# Reshaping a nanobody against an archaeal exosome protein

The target, an exosome protein from Methanosarcinales (possibly one domain of it): MFHYIHLRTSAQATEDPEKVRSALKLLLPPPGRLAKKDSITVHETITTGYHANPIIVMEAELKQNKDCQYLVDRIREHLGPAGISQLAAELENRVDDDCNLYIRFNKQEAYLGKLMTTTKSDSILIRIKIKAYPARPKNTIQIARSLLGVGE

The starting binder, a nanobody of 125 residues: DVQLVESGGGLVQPGGSLRLSCAASGRIFRNFDMGWFRQAPGKEREFVVAIGLDGKTNDAVSLEGRFTISRDNAKNTVYLQINSLRPEDTAVYYCASGFFAGDDDHFVPEFMDYWGQGTLVTVSS

Backbone model:
């Protein structure tokens, strides 16, 4: 059901980068659960922000189906049936024309071990590239409902 | 792919006002932060104003609140209202969008994923 999943977040100069890394890692398979050895690499780059402060951008890409499924299972586990129902009701606004599903999680809650969706830009952004055939938003939404376990 | 199309540029006199529009295609509008940048001749592209998914706006402090962004979700359009125009506001104005803009510190070109082609604003001295 997945081509890949991309995760992106940042640590601003006023944030503890280790807490932001911990928040990102909540969504990732631990080393003993990877589909393949080193199947996931977390890339960190430093960019200069508008106020001339360094920003650490943290990105990961999950290309193996087992790793993608682990992430989706974590989302379903943390949100529960009610949270999944709310997410499913928003799929028209979360799916683009290129078969991507977007979900944003609160950074502060994630480093505390909780996945909570947010509408704020300061987030952990999840982009799920869905295998839809034909590649249309209607089909992508149908597959997204299935992978989220809507109605289970 | 996503397209951003700016309009409304032109020649204005100092002290005048102008409203720019940016029409977004596809589903980009619902998933991304939107903003305006400008580039004066011989200068680097600089942040002007942005609006987030939650409707929160951020503007460049040096522009003294003369630049206001708004969005119309029904039309997938953002607007830039420019008031009290000065000759130094002469620039090409670009609409931009980003998957991840966080707070105002993220409004730099490196975090923008899509760009319009730009619209020229000329303020005669």
């Amino acid at each position: 059901m997945f081509h890949y999943i991309h995760l992106r977040t940042s640590a601003q100069a006023t944030e503890d980068p280790e807490k932001v890394r911990s928040a990102l890692k909540l969504l990732l398979p631990p080393p003993g659960r990877l589909a393949k050895k080193d199947s996931i690499t977390v890339h960190e780059t430093i960019t200069t922000g508008y106020h001339a402060n360094p920003i650490i951008v943290m990105e990961a890409e999950l290309k193996q189906n087992k790793d993608c499924q682990y992430l989706v299972d974590r989302i379903r586990e943390h949100l529960g049936p009610a949270g999944i129902s709310q997410l499913a009701a928003e799929l028209e606004n979360r799916v683009d024309d290129d078969c991507n599903l977007y979900i944003r999680f609160n950074k502060q809650e994630a480093y505390l071990g909780k996945l909570m969706t947010t509408t704020k830009s300061d987030s952990i952004l999840i982009r799920i590239k869905i295998k839809a055939y034909p590649a249309r938003p209607k089909n992508t939404i149908q597959i997204a409902r299935s992978l989220l376990g809507v109605g289970e | 792919d996503v397209q951003l199309v700016e309009s409304g540029g032109g020649l204005v006199q100092p002290g005048g006002s102008l409203r720019l529009s940016c029409a977004a295609s596809g589903r980009i509008f619902r998933n991304f932060d939107m903003g305006w940048f400008r580039q004066a001749p011989g200068k680097e592209r600089e942040f002007v104003v942005a609006i987030g998914l939650d409707g929160k706006t951020n503007d460049a402090v040096s522009l003294e609140g003369r630049f206001t962004i708004s969005r119309d979700n029904a039309k997938n359009t953002v607007y830039l209202q420019i008031n009290s125009l000065r000759p130094e506001d002469t620039a090409v104005y670009y609409c931009a969008s980003g998957f991840f803009a966080g707070d105002d510190d993220h409004f730099v070109p490196e975090f923008m994923d899509y760009w319009g082609q730009g619209t020229l604003v000329t303020v005669s001295s």

The site ran across the target's strands and neighboring loops. The binder's CDR1 met an acidic loop, target E92 to D97, while CDR2 lay near target R104 and T119. CDR3 reached from target Y102 and L125 across I55 and V57 to the loop carrying Y50 and H51. Residues are numbered sequentially along each chain, without an antibody numbering scheme.

All structures and outcomes here were predicted by computer, and none was measured. In each trial, a script made replacements in the best design so far, called the incumbent.

## Trial 1: L53->Y/F99->M/F111->E

Three hydrophobic binder residues changed together. L53 had rested on target R104, F99 on target Y102 and L125, and F111 on target T47, I55 and V57.

The variant scored far below the starting design and was dropped. It could not be placed reliably on the target. Putting a charged glutamate against the nonpolar I55 and V57 was a plausible cost, though any of the replacements could have contributed.

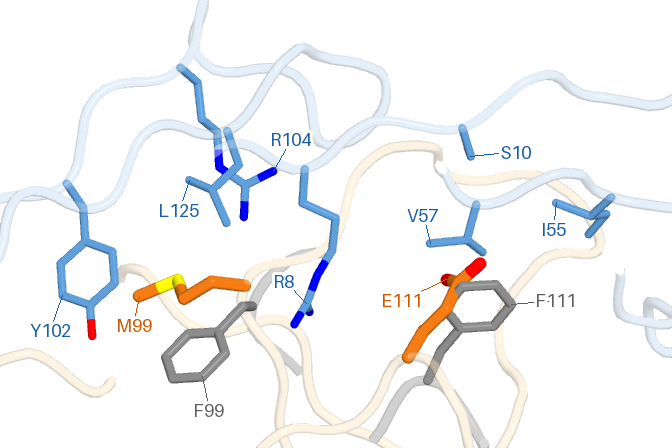
F99->M and F111->E near target I55, V57, Y102 and L125, with old side chains in gray, new ones in orange and target residues in blue. Here and below, any dashes link polar atoms that lie close in one sampled model; the text counts only contacts that most of the models share.

## Trial 2: F32->P

In the binder's CDR1, proline replaced F32, which had leaned against target Y102.

This was predicted to impair binding, so the incumbent stayed. No dependable pose emerged. Proline restricts the backbone and lacks an amide hydrogen, so it may have distorted the loop.

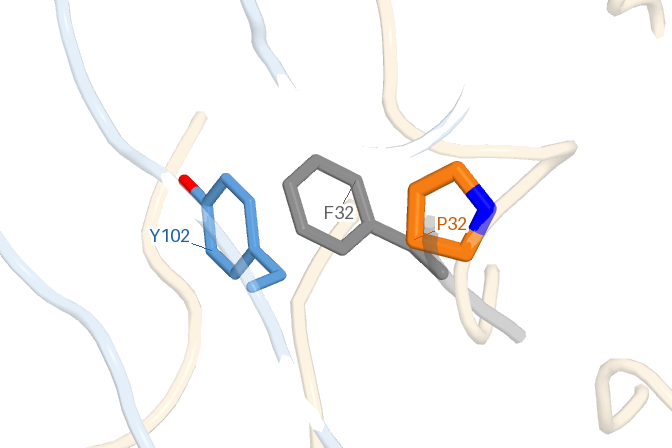
F32->P beside target Y102.

## Trial 3: E110->W

Binder E110, a CDR3 residue touching target T47, became tryptophan.

The design came out behind in the prediction and was set aside. The tryptophan found no lasting partner, and the binder shifted. Binder D33 gained a salt bridge to target R104, but binder D105 lost its backbone hydrogen bond with target Y50, and binder H106 left target S10 and I55. The bulky ring probably unsettled CDR3.

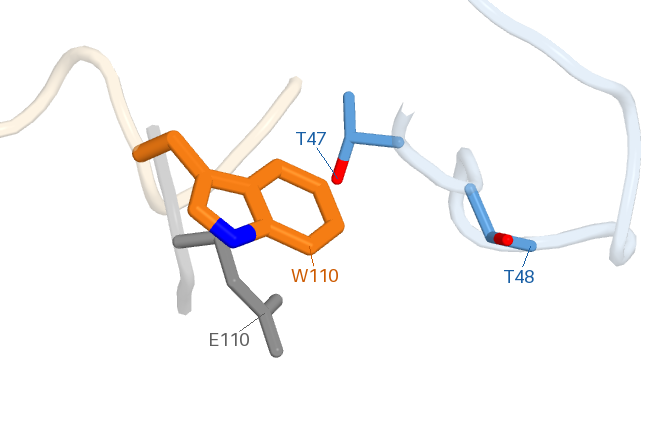
E110->W near target T47 and T48.

## Trial 4: R27->S/D54->A/D104->F

Binder R27 had formed salt bridges with target E92 and D97 and hydrogen bonds to that loop's backbone. Binder D54 had only grazed target T119, and binder D104 had hydrogen-bonded to target H51.

The combination was predicted to be deleterious and was not kept. S27 retained only a contact with target D96, A54 still grazed T119, and F104 held on to nothing. Binder N31 also lost its hydrogen bonds to the target. Removing arginine from the acidic loop was a likely cause, although it was not tested alone.

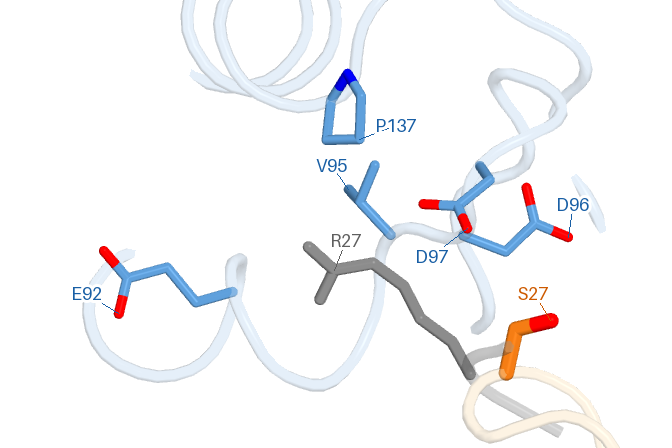
R27->S with target E92, V95, D96, D97 and P137.

## Trial 5: N31->I

Isoleucine replaced binder N31, in CDR1, which had hydrogen-bonded to the backbone of target N93 and, through its own backbone, to target R104.

The replacement was predicted to improve binding, and this design became the incumbent. I31 kept the bond to R104 and settled against target R94, D96 and Y102, while binder D33 gained a salt bridge to R104. Despite the nearby charges, this spot apparently suited a nonpolar side chain, which can pack on an aromatic ring and the carbon portions of charged residues.

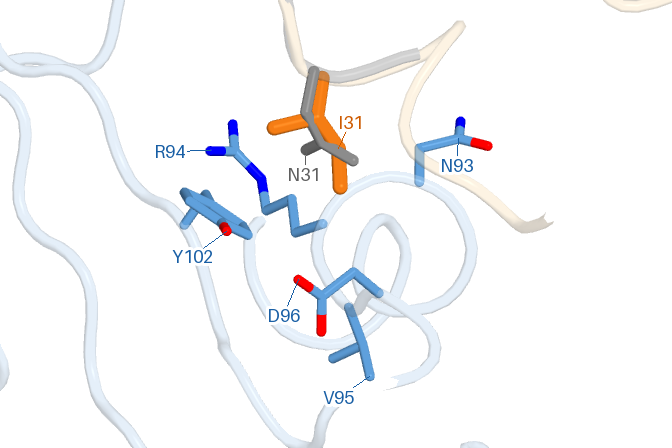
N31->I among target N93, R94, D96 and Y102.

## Trial 6: H106->Y

Binder H106, lying against target Q12 and I55 from CDR3, was changed to tyrosine.

The prediction was neutral, and histidine stayed. Y106 merely brushed target S121. In CDR1, binder I28 gained contacts with the acidic loop as R27 and R30 lost some. The histidine's own contacts may have been worth little.

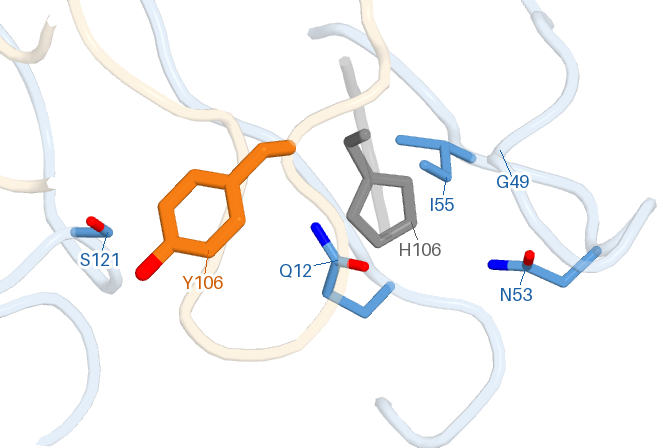
H106->Y near target Q12, I55 and S121.

## Trial 7: F32->P

Proline again replaced binder F32, which still touched target Y102, this time with I31 next door.

The variant fell far behind in the prediction and was discarded. Once more its placement was uncertain. Two losses in different backgrounds suggested that CDR1 tolerated proline poorly here.

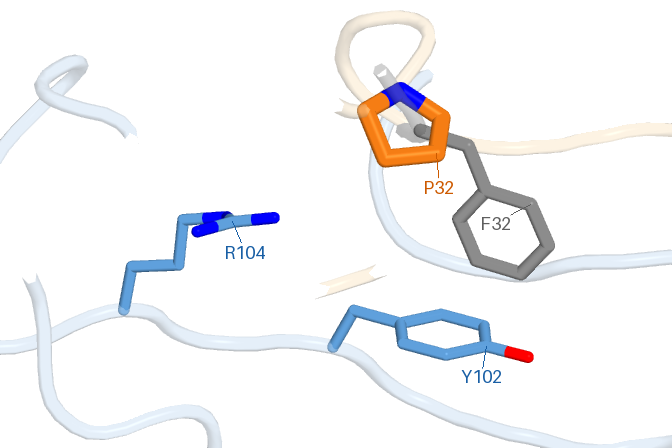
F32->P with target Y102 and R104.

## Trial 8: R30->S/I31->N/L53->V

Binder R30 had touched target N93, and binder L53 had lain against target R104 and T119. Binder I31, packed on target R94, D96 and Y102, reverted to asparagine.

This set scored below the incumbent, which was retained. S30 lost contact, and N31 traded the isoleucine's packing for its old bond to N93. V53 stayed on R104 and added a backbone hydrogen bond to target S121. Undoing the gain of trial 5 could explain the decline, though the other replacements may have shared in it.

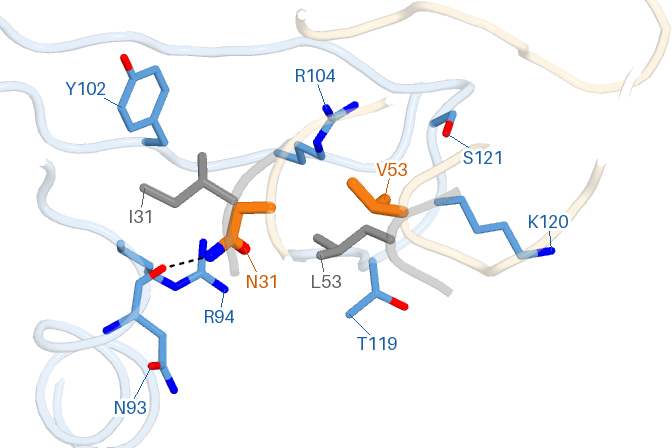
I31->N and L53->V near target N93, Y102, R104 and S121.

## Trial 9: R30->N/L53->E/F99->V

Binder R30 and L53 started from the same contacts as in trial 8. Binder F99, in CDR3, had been nestled among target Y102, R104 and L125.

Together the replacements were predicted to impair binding severely, and none was kept. N30 made no persistent contact, E53 touched only target T119, and both V99 and binder I31 lost target Y102. Valine was perhaps too small to fill the ring's place, but its effect could not be separated from the others.

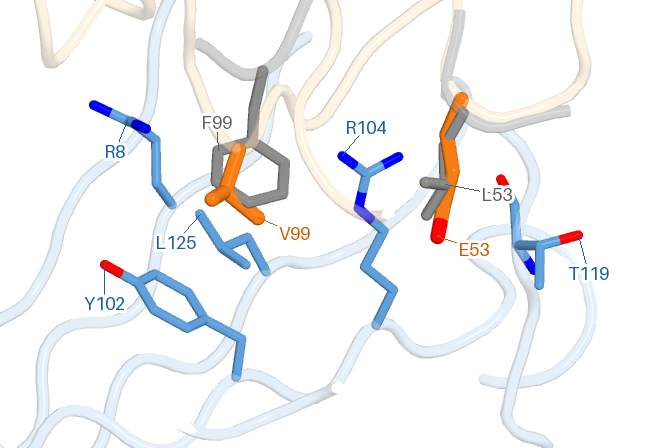
F99->V and L53->E with target Y102, R104, T119 and L125.

## Trial 10: R27->N/I31->Y/F111->Y

Binder R27 had held a salt bridge with target E92, binder I31 had sat on target R94, D96 and Y102, and binder F111 had covered target I55 and V57.

The result scored far below the incumbent and went no further. Without a trustworthy pose, the cause stayed open. A lost charge, crowding at position 31 and a hydroxyl on a nonpolar patch were all candidates.

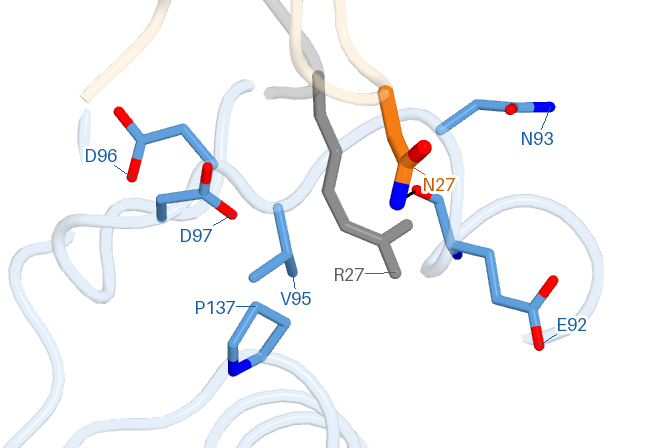
R27->N beside target E92, D96, D97 and P137.

## Trial 11: N58->Y

Tyrosine replaced binder N58, a CDR2 residue with no consistent contact on the target.

This design came out ahead in the prediction and took over as incumbent. Y58 hydrogen-bonded to target S121, presumably because the longer side chain spanned a gap that asparagine could not. Binder D54 took the place of L53 against target T119, and binder H106 picked up target G49.

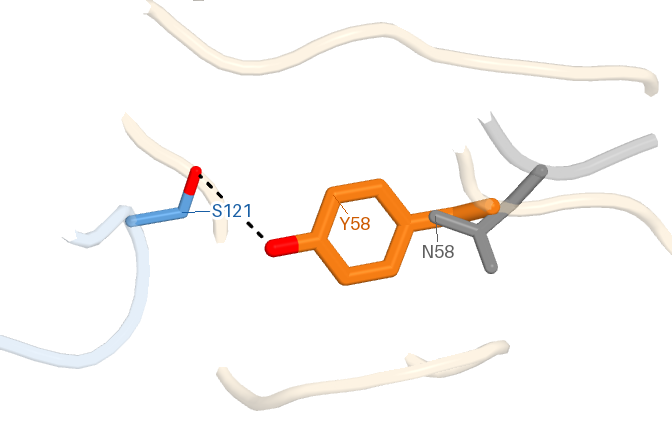
N58->Y and target S121.

## Trial 12: G52->T

Binder G52, also in CDR2 and just within reach of target S121, became threonine.

The replacement was predicted to be strongly deleterious, so glycine remained. T52 still hardly met S121. Binder L53 lost target R104 and binder H106 lost target G49, although framework F47 gained target Y50. The loop may have needed glycine's small size or backbone freedom to position its neighbors.

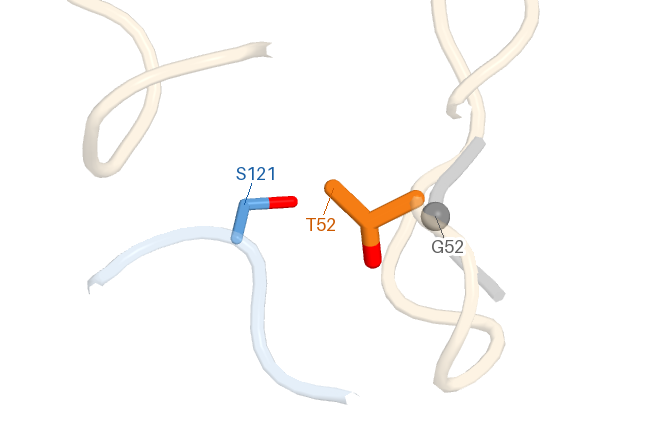
G52->T next to target S121.

## Trial 13: V108->L

In CDR3, binder V108, which rested on target T47, was lengthened to leucine.

The variant scored above the incumbent and was carried forward. L108 touched the same residue, and binder D103 gained a contact with target I55. Leucine may have filled the space better, but the contacts gave no clear explanation.

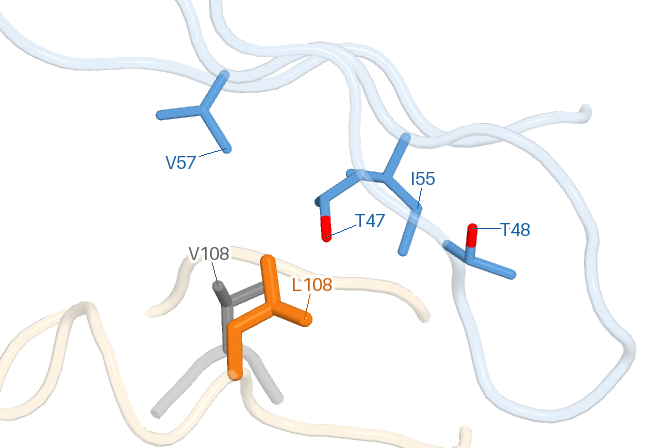
V108->L near target T47, T48, I55 and V57.

## Trial 14: R30->N/F32->T/H106->G

By now binder R30 hydrogen-bonded to target N93, binder F32 lay on target Y102, and binder H106 touched target G49 and Y50.

The trio was predicted to be beneficial and gave a new incumbent. N30 preserved the bond to N93, while T32 only skimmed target R104, and G106 target Q12 and I55. The pose shifted: binder R27 gained a backbone hydrogen bond to target D97, and binder F100 left target S121 and D122. Binder D103 also ended up near the like-charged D122.

Smaller side chains may have let the binder seat itself better, though no single replacement could take the credit. Since the ring at position 32 proved dispensable here, the proline losses more likely arose from the backbone.

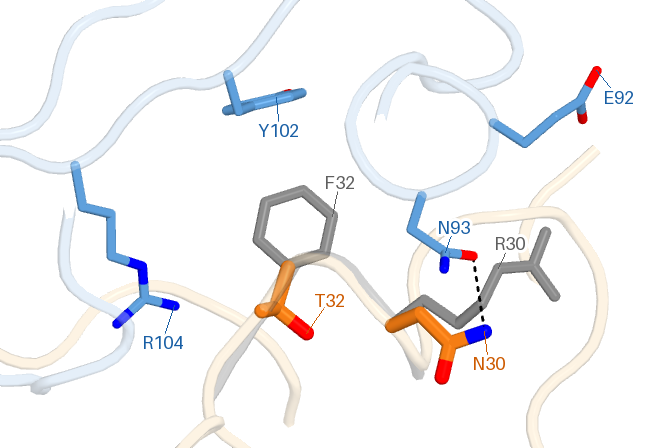
R30->N and F32->T with target E92, N93, Y102 and R104.

## Trial 15: R27->Q/N30->S/G102->L

Binder R27 had gripped the acidic loop through hydrogen bonds and a salt bridge to target E92, and binder N30 had bonded to target N93. Binder G102, in CDR3, had lightly touched target S10, Q12, S121 and D122.

The prediction put this variant far behind, leaving the incumbent in place. Q27 scarcely engaged the loop, and S30 touched N93 without the hydrogen bond. L102 pressed on S121, while backbone bonds from binder D54 to target T119 and binder D104 to target Q12 disappeared. Both a loosened CDR1 and added bulk in CDR3 could have mattered.

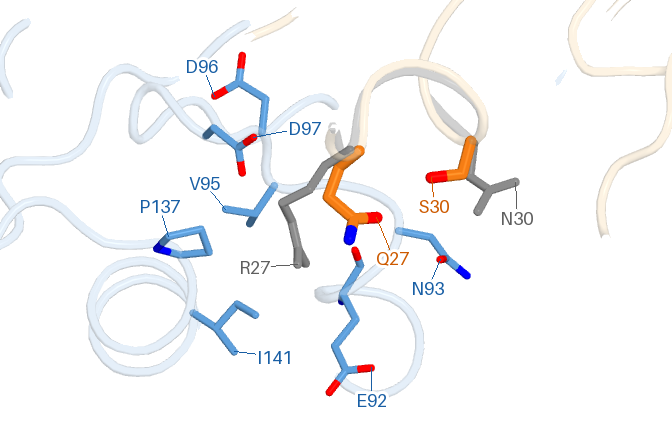
R27->Q and N30->S near target E92, N93, D96 and D97.

## Trial 16: N30->L

Leucine replaced binder N30, the hydrogen-bonding partner of target N93.

It scored below the incumbent and was not adopted. L30 made only glancing contact with N93. Binder R27 lost its backbone bond to target D97, binder I31 lost target V95 and D96, and binder D1 moved in beside the like-charged D96. Leucine's side chain cannot hydrogen-bond, so the result suggested that the polar link helped steady CDR1.

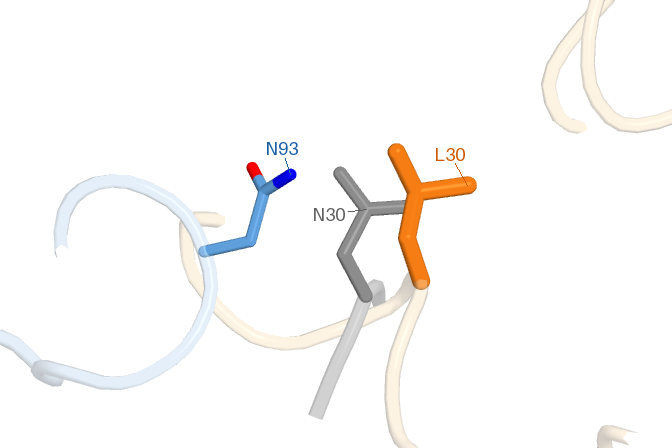
N30->L beside target N93.

## The final design

The best design came from trial 14 and carried R30->N/N31->I/F32->T/N58->Y/H106->G/V108->L. It scored far above the start, with a confidently predicted interface.

Its sequence: DVQLVESGGGLVQPGGSLRLSCAASGRIFNITDMGWFRQAPGKEREFVVAIGLDGKTYDAVSLEGRFTISRDNAKNTVYLQINSLRPEDTAVYYCASGFFAGDDDGFLPEFMDYWGQGTLVTVSS

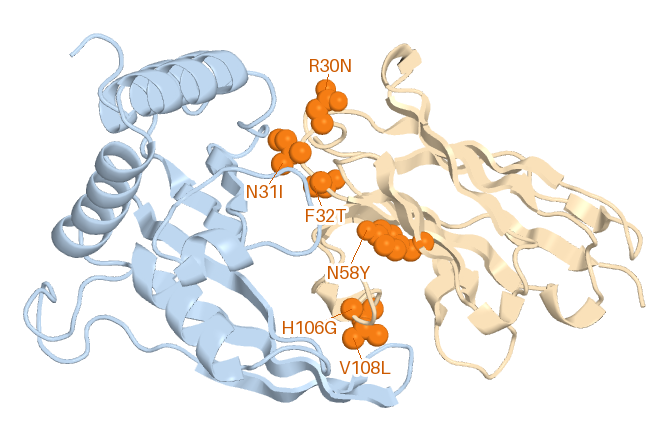
The whole final complex, with the target in pale blue, the binder in pale orange and side chains that differ from the start as orange spheres.

## What this target wants from a binder

At the target's acidic loop, the predictions favored a hydrogen-bonding side chain at binder position 30 and isoleucine at 31, reaching target Y102. Arginine at binder position 27, paired with target E92, also appeared important, although it was only ever replaced alongside other residues.

Across the strands, the favored designs kept hydrophobic binder residues: L53 on target R104, F99 on target Y102 and L125, and F111 on target V57. These too were changed only in groups. Single replacements supported tyrosine at binder position 58 and leucine at 108, though the Y58 bond to target S121 was no longer evident in the final pose. Polar contacts completed the modelled interface, with binder D33 engaging target R104 and S121, and binder D105 holding the backbone around target Y50.

The predictions disfavored proline at binder position 32, threonine in place of G52, leucine at 30 and tryptophan at 110. They did accommodate small residues at 32 and 106, so a side chain that touched the target was not always needed, while a glycine that hardly touched it could be costly to replace.